# Mutating a minibinder against a DUF3006 family protein

The target is a DUF3006 family protein from Halobacteria.

Target sequence: MPETYTAVLDRFEESTAVLLLEQDGEQVEEMNVARDMLPRAGRHQDAIFELEISDETVSLRYREQDTEQRRTDAQSRFDRLSTELPDERSGTE

Starting minibinder: SYLAAAAAGADLSLFSGKYGIDEYMEENEIEDPELLKILKAIRKTFRRFQRTGEEEDFKRLKELLRQLGEREPKLRPFYDAFVAHMRQ

Predicted structure:
């Protein structure tokens, strides 16, 4: 049975892309792949891929909608926390 | 400093933007192991926040930026930008 993960592009180290593998909502592993293995549209930080690993193949599919959704959700949560947390001035005195 | 430009438009760009922490780590050799440890923790916590959206991760990012600026004063502007965004 193939193993499937959500993979998030964390960074490039020269010609290597470092992917963070997620399963069941948790980060479980890091994986290095050649930069050129990534579809061009997904060669940016935060890009989300569906990763399938079997005994014979490794396959990455760029998930554009998931990428945009996570970005939008993260920005919204950040903005909300910034306003809902009261006046976080380090020196209120 | 180029850090002031990073704070102008989008607050998450402090981490993954053109003038953010990821770019700083790529452009500089970090020889101080404690500084590198803090920077790696920030990157890890930012990715966790992107995944979770949790208040605990937001607060941890703030504290790590504070520690970053204490360890390396020239990086204090990251913390200042984060706090300035909270005050708007």
């Amino acid at each position: 049975m193939p193993e499937t993960y959500t993979a998030v592009l964390d960074r490039f180290e020269e010609s290597t892309a470092v992917l963070l593998l997620e399963q069941d909502g948790e980060q479980v592993e890091e994986m290095n792949v050649a930069r050129d293995m990534l579809p061009r549209a997904g060669r940016h930080q935060d890009a989300i891929f569906e990763l399938e690993i079997s005994d014979e193949t490794v396959s990455l599919r760029y998930r554009e909608q998931d990428t945009e959704q996570r970005r939008t959700d993260a920005q919204s949560r950040f903005d909300r926390l910034s306003t809902e947390l009261p006046d976080e001035r380090s020196g209120t005195e | 400093s180029y850090l002031a430009a990073a704070a102008a438009g989008a607050d998450l760009s402090l981490f993954s933007g053109k003038y953010g922490i990821d770019e700083y780590m790529e452009e500089n050799e970090i020889e101080d192991p404690e500084l590198l440890k803090i920077l790696k923790a920030i990157r890890k916590t930012f990715r966790r926040f992107q995944r979770t959206g949790e208040e605990e991760d937001f607060k941890r990012l703030k504290e790590l930026l504070r520690q970053l600026g204490e360890r390396e004063p020239k990086l204090r502007p990251f913390y200042d930008a984060f706090v300035a965004h909270m005050r708007q």

All structures and mutation effects described here are computed predictions, and none has been measured.

Trial 1. The starting design, our first parent sequence, receives D22E and E54Y. Binder D22 rests against target Q45, and binder E54 only grazes target L81. The pair is predicted to weaken binding. The binder adopts a different pose, with Y54 against target R77 and E22 lacking a steady partner. Either mutation could be behind the move.

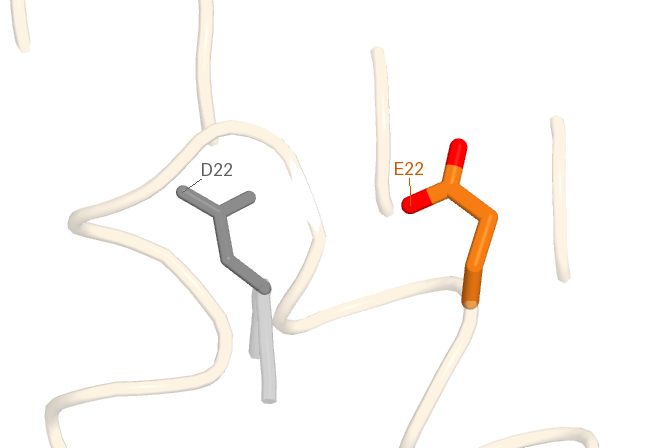
D22E, with the old binder overlaid on the new pose and the old side chain gray and the new one orange; target residues, blue in these close-ups, are too distant to appear. The close-ups each come from a single predicted structure, whose polar contacts are dashed; the discussion ignores those that don't recur across predictions.

Trial 2. Next come D11P and R87E. Binder D11, in a loop, hydrogen-bonds to target Q75 and touches F78, while binder R87 just brushes target S90. Predicted binding weakens. P11 keeps the F78 contact but loses the hydrogen bond, E87 sits near the like-charged target D87, and binder M86 leaves target L85. Lost polar bonding and charge repulsion are both plausible costs.

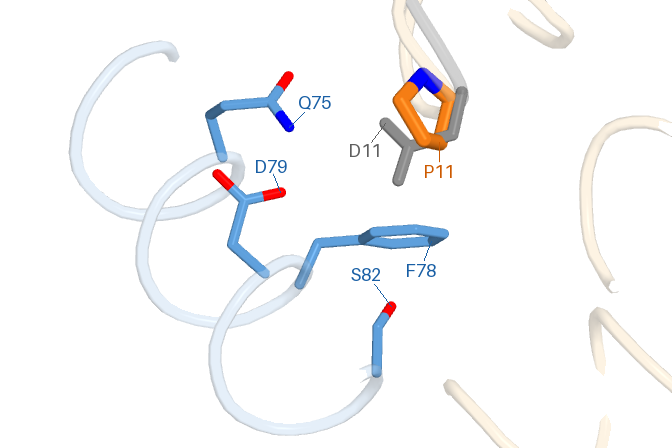
D11P beside target Q75, F78, D79 and S82.

Trial 3. F58Y adds a hydroxyl to a binder ring that lies against target F78, L81, S82 and L85. This is predicted to strengthen binding, and the variant becomes the parent sequence. Y58 keeps all those contacts and adds a hydrogen bond to S82. Tyrosine probably suits the spot because the largely hydrophobic patch includes a serine within reach of its tip.

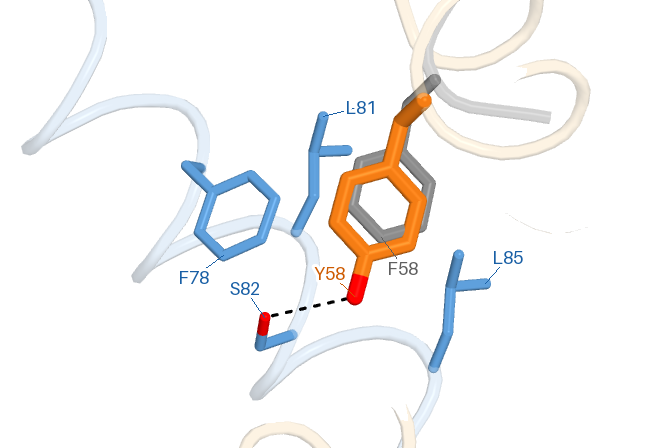
F58Y among target F78, L81, S82 and L85.

Trial 4. D22S, K59L and K62R arrive together with the reversion Y58F. In the parent sequence, D22 touches target Q45, K59 lies on target L85, K62 grazes target E88, and Y58 bonds to target S82. Predicted binding is essentially unchanged, so the parent stays. F58 gives up the S82 bond and L59 still meets L85, while S22 hydrogen-bonds to Q45 and R62 to the backbone of target P86. The new bonds may offset the lost one.

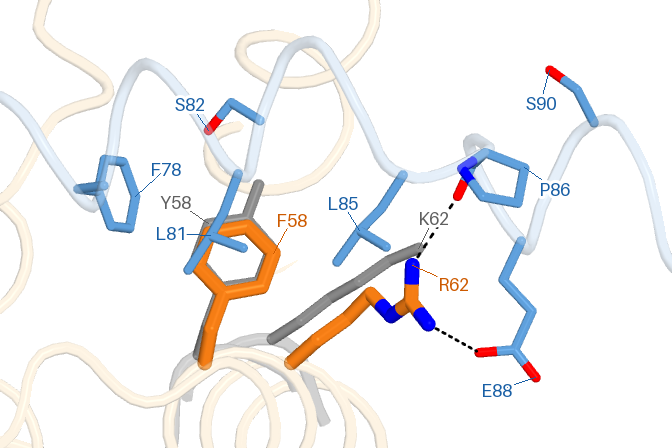
Y58F and K62R near target F78, L81, S82, L85, P86 and E88.

Trial 5. Y58M replaces the ring on the target's F78 patch, and R76H replaces a binder arginine that hydrogen-bonds to the backbone of target E93. Together they are predicted to weaken binding sharply. M58 reaches F78 and L81 but no longer S82 or L85, and H76 has no stable contact. Methionine seems to cover the patch less well than a ring, though the lost arginine may matter too.

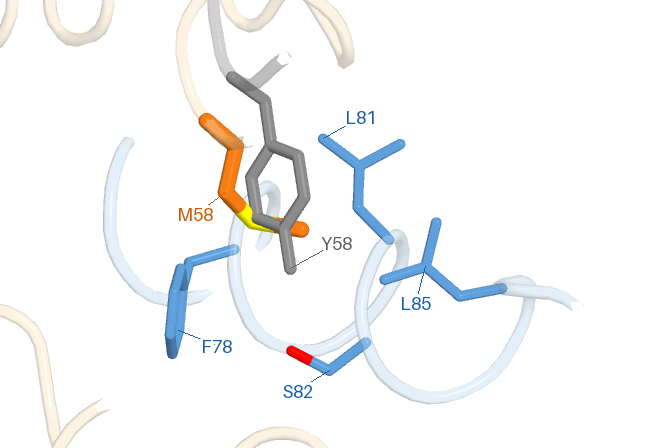
Y58M with target F78, L81, S82 and L85.

Trial 6. This trial combines R43Y, R47S, Y58N and F82A. Both binder arginines form salt bridges with target D10, and both aromatic residues press on target F78. Binding is predicted to weaken greatly, and no reliable pose emerges. Stripping charge pairing and hydrophobic packing at once probably leaves too little to hold the binder, but the cost cannot be assigned to any one mutation.

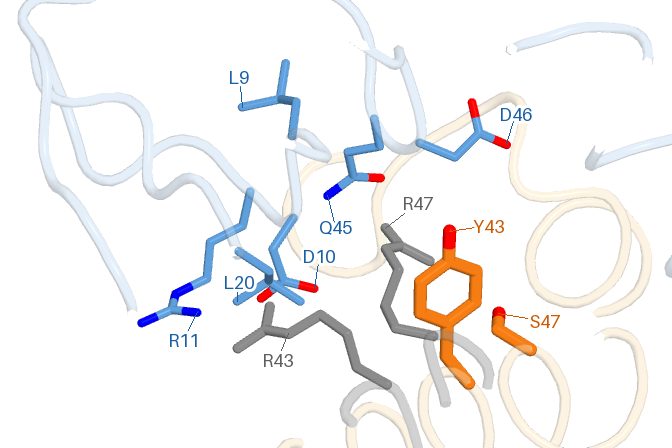
R47S and R43Y, overlaid on the parent's pose, near target D10, R11, L20 and D46.

Trial 7. K74E reverses the charge of a binder residue with no steady target contact. The prediction is much weaker binding. E74 finds no partner either. Elsewhere, binder V83 meets target D87, while binder D22, R43 and G53 lose interactions with target Q45, D10 and R77, respectively. Local contacts do not explain the result, although extra negative charge may be unwelcome near such an acidic target.

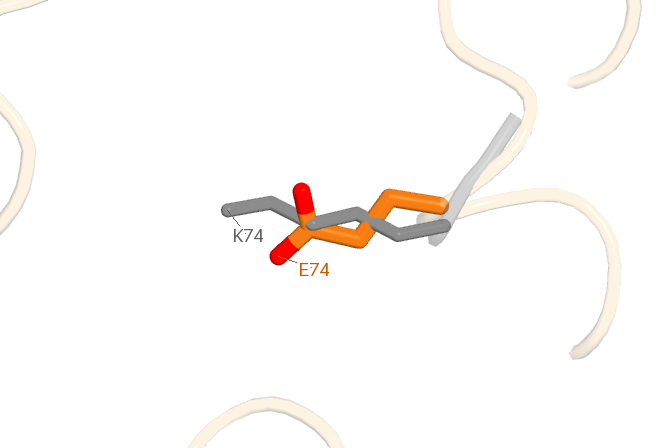
K74E, with no target residue near enough to draw.

Trial 8. The mutations are L12I, E54I, Y79Q and R87K. Binder L12 nestles against target A74, Q75 and F78, E54 skims target L81, and Y79 and R87 have no regular partners. The set is predicted to weaken binding substantially. In a different pose, I12 loses its contacts, Q79 makes none, I54 meets target R77, and K87 reaches target L85 and the P86 backbone. As in trial 1, a hydrophobic residue at position 54 accompanies a new pose, though neither trial isolates it.

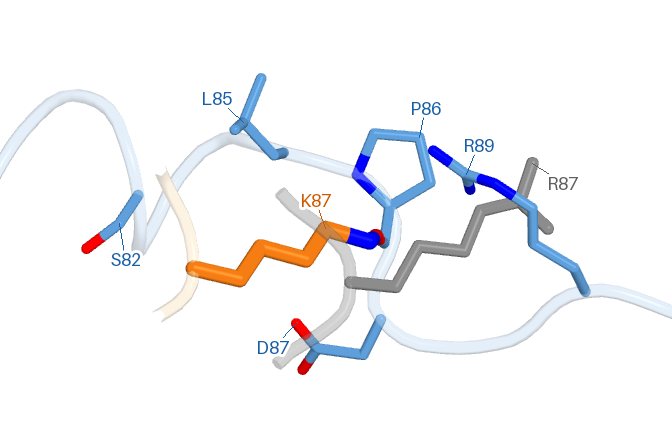
R87K, with the old binder overlaid on the new pose, near target S82, L85, P86 and D87.

Trial 9. D11A trims the binder loop aspartate that leans on target Q75. This alone is predicted to weaken binding severely, leaving no dependable pose. The aspartate may matter through its ability to hydrogen-bond to Q75, as it does in the starting design, or by shaping its own loop.

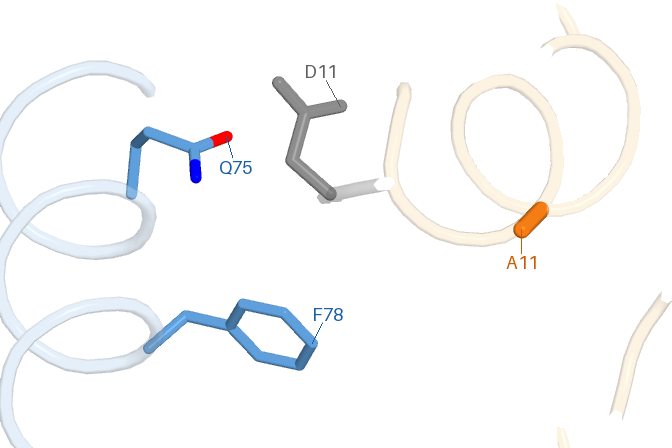
D11A, overlaid on the parent's pose, beside target Q75 and F78.

Trial 10. L12I is now tested alone, at the binder position touching target A74, Q75 and F78. Predicted binding holds about level, and the parent sequence is kept. I12 packs against the same residues, and binder F15 settles onto F78. Either branched hydrophobic side chain appears to fit, which suggests that trial 8's drop involved its other mutations.

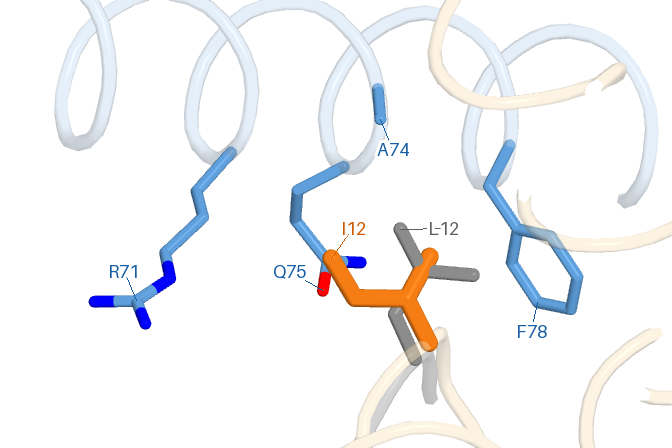
L12I with target R71, A74, Q75 and F78.

Trial 11. Q50V changes a binder glutamine that lies against target R70. The mutation is predicted to weaken binding. V50 keeps R70 and adds target A74, so the contacts do not account for the decline. One possibility is that valine, which branches close to the backbone, sits poorly in this binder helix.

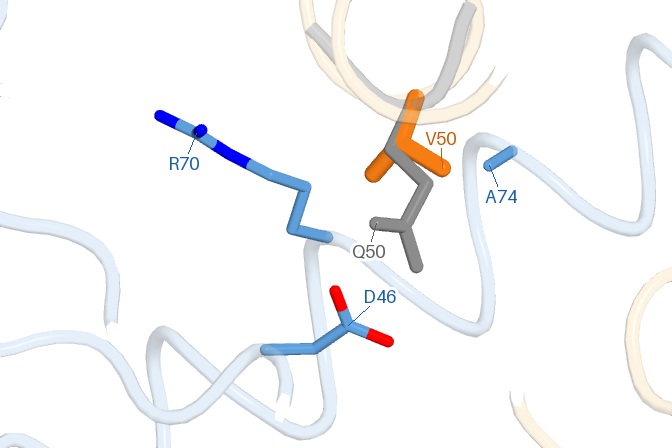
Q50V near target D46, R70 and A74.

Trial 12. F15Y and F46Y each add a hydroxyl to the binder. F15 has only a glancing contact with target F78, and F46 has no steady one. The pair is predicted to strengthen binding and is carried into the parent sequence. Y15 packs against F78, and Y46 hydrogen-bonds to target D46, whose carboxylate is a natural partner for a hydroxyl. Binder S16, R47 and M86 also gain contacts, while the D22 contact with target Q45 and the R43 salt bridge to target D10 disappear. Either tyrosine, or both, could be responsible.

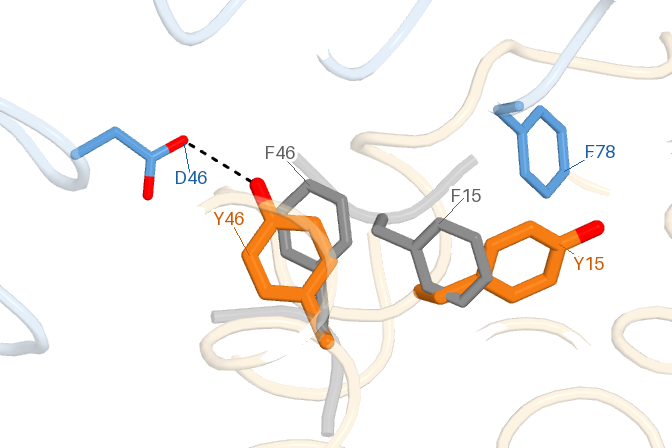
F15Y and F46Y with target D46 and F78.

Trial 13. Q50V returns in the new parent sequence, where Q50 touches target A74. Once more, predicted binding weakens. V50 contacts target R70 and A74, and its backbone hydrogen-bonds to target R77. The same result in both backgrounds points to valine itself as a poor fit, despite the added contacts.

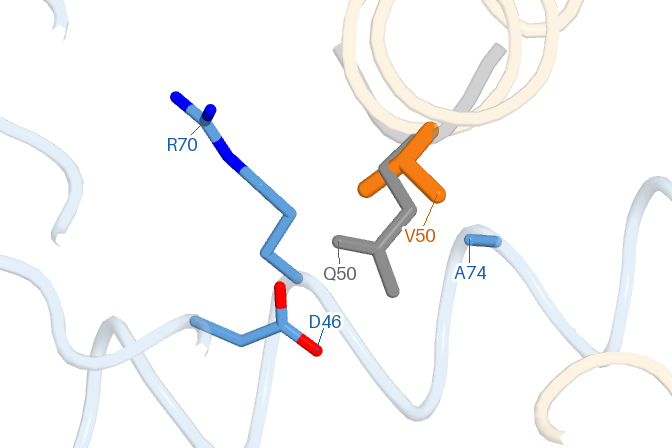
Q50V in the updated parent, near target D46, R70 and A74.

Trial 14. Y19G, D22S, Q50M and H85Y are made together. Binder Y19 has no regular partner, D22 hydrogen-bonds to target Q45, Q50 touches target A74, and H85 lies on target F78 and S82 while bonding to D79. The combination is predicted to strengthen binding and becomes the parent sequence. G19 stays clear of the target, S22 and M50 retain their predecessors' contacts, and Y85 adds packing against D79. Binder D11 gains F78 and F49 gains A74, while L12 leaves Q75 and Y15 leaves F78. The larger ring at 85 and the unbranched methionine at 50 may improve packing, but neither is tested alone.

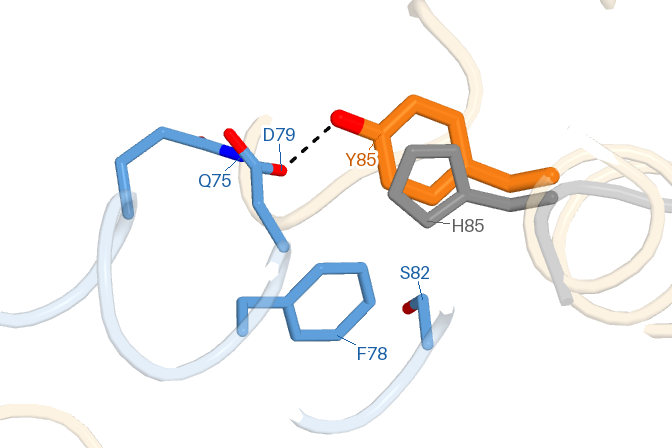
H85Y beside target Q75, F78, D79 and S82.

Trial 15. Y15F removes the hydroxyl from a binder tyrosine that now only skims target Q45. A large weakening of binding is predicted. The pose shifts and F15 has no steady contact. Binder D11 loses target Q75 and F78, L12 trades target A74 for Q45, and Y85 bonds to target R71. The hydroxyl may help position this part of the binder, although its direct contacts do not show how.

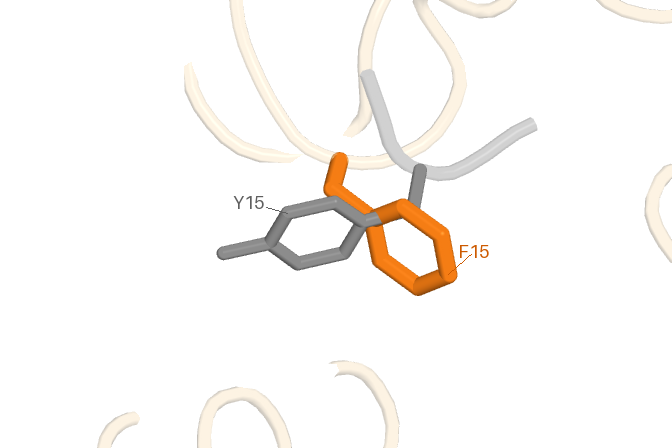
Y15F, with the old binder overlaid on the new pose and no target residue close enough to draw.

Trial 16. This trial makes A10L, Y15R, E55D and K62R. Binder E55 lies along target L81 and L85, while A10, Y15 and K62 only graze target F78, Q45 and the P86–E88 stretch, respectively. Binding is predicted to be far weaker, with no trustworthy pose. Losing Y15 is a suspect given the previous trial, and the shorter D55 might also struggle to reach the leucines.

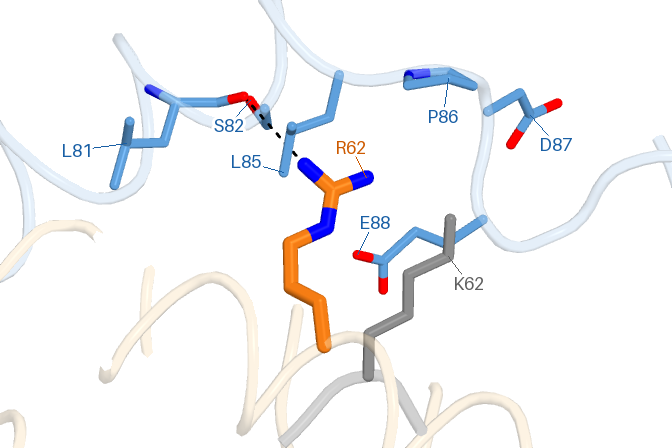
K62R near target L85, P86, D87 and E88.

Trial 17. F49L swaps out a binder ring that sits among target A74, R77, F78 and L81. This single mutation is predicted to weaken binding drastically, and the binder cannot be placed with confidence. Leucine is hydrophobic too, so the site probably needs the size and flat face of phenylalanine.

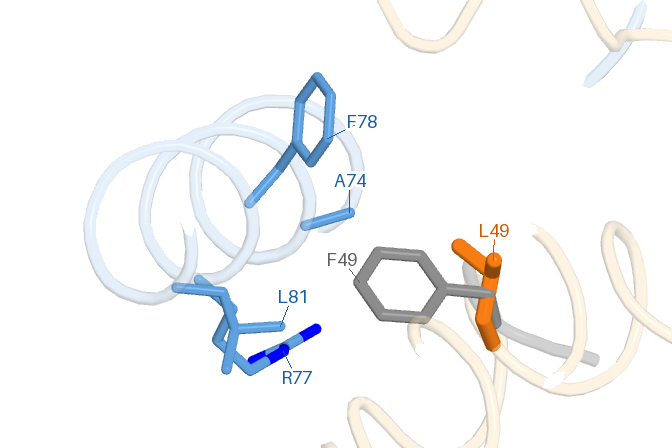
F49L among target A74, R77, F78 and L81.

Trial 18. R43Q, M50G, R51Q and F82R are combined. Binder R43 touches target D10 and R11, M50 touches target A74, and F82 touches target F78. Binder R51 forms a salt bridge with target E26 and bonds to the G25 backbone. Predicted binding falls steeply, and no pose is well supported. Possible causes include the lost salt bridge, a helix-destabilizing glycine, and a charge placed against F78.

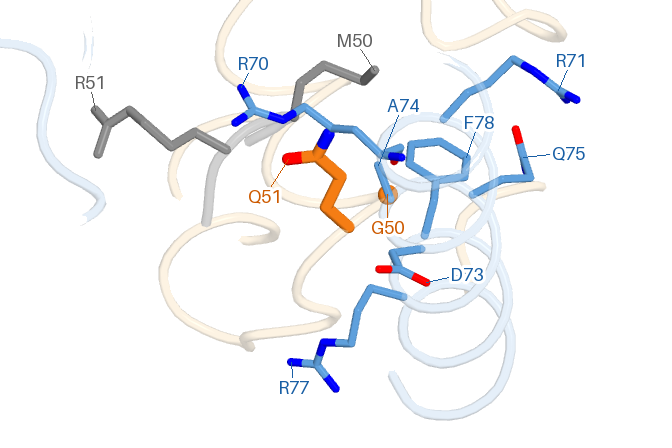
R51Q and M50G, overlaid on the parent's pose, near target R70, A74, R77 and F78.

Trial 19. The mutations are D11R, E26R, R51L and E55D. Binder D11 bonds to target Q75, R51 pairs with target E26, and E55 lies on target L81 and L85, while the binder's own E26 has no steady contact. The set is predicted to weaken binding greatly and yields no credible pose. Replacing D11 is costly in trial 9 and may be here too, and leucine cannot reproduce the salt bridge of R51.

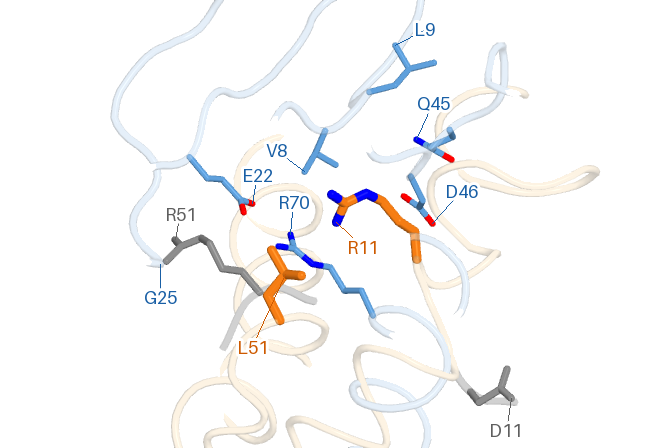
R51L and D11R, overlaid on the parent's pose, near target E22, G25, Q45 and D46.

The best design comes from trial 14 and carries F15Y, Y19G, D22S, F46Y, Q50M, F58Y and H85Y. It has a confidently modelled interface and is predicted to bind much more strongly than the starting design.

Final minibinder: SYLAAAAAGADLSLYSGKGGISEYMEENEIEDPELLKILKAIRKTYRRFMRTGEEEDYKRLKELLRQLGEREPKLRPFYDAFVAYMRQ

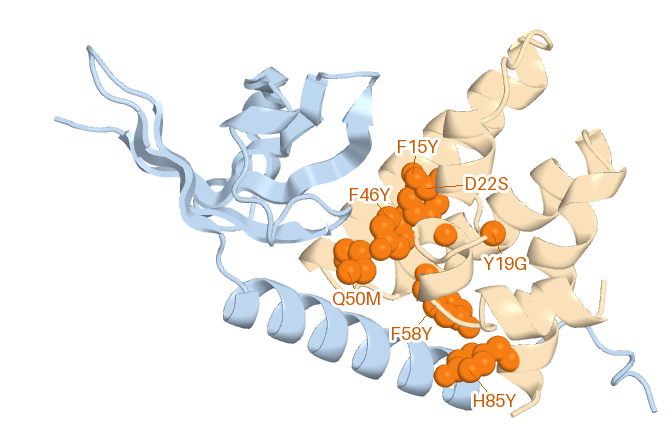
The final complex, with the target pale blue, the binder pale orange, and side chains that differ from the start as orange spheres.

The predictions favor a binder that surrounds target F78, and covers nearby A74, L81 and L85, with large hydrophobic side chains. Binder F49, Y58, F82 and Y85 supply rings, and position 12 accepts leucine or isoleucine. Single mutations give the clearest support for phenylalanine at 49 and tyrosine at 58.

Around that core, the favored design offers hydrogen-bonding partners: binder D11 for target Q75, Y58 for S82, Y85 for D79, Y46 for D46 and S22 for Q45. The target's acidic strands are met by arginines, with binder R47 pairing with D10 and D46, and R51 with E26. These arginines are only ever replaced alongside other residues, so their individual worth is uncertain.

The predictions argue against shrinking F49 to leucine, trimming D11 to alanine, or placing valine at 50, where the best design has methionine. They also favor keeping binder Y15 and K74, both of which matter despite having little or no direct contact with the target.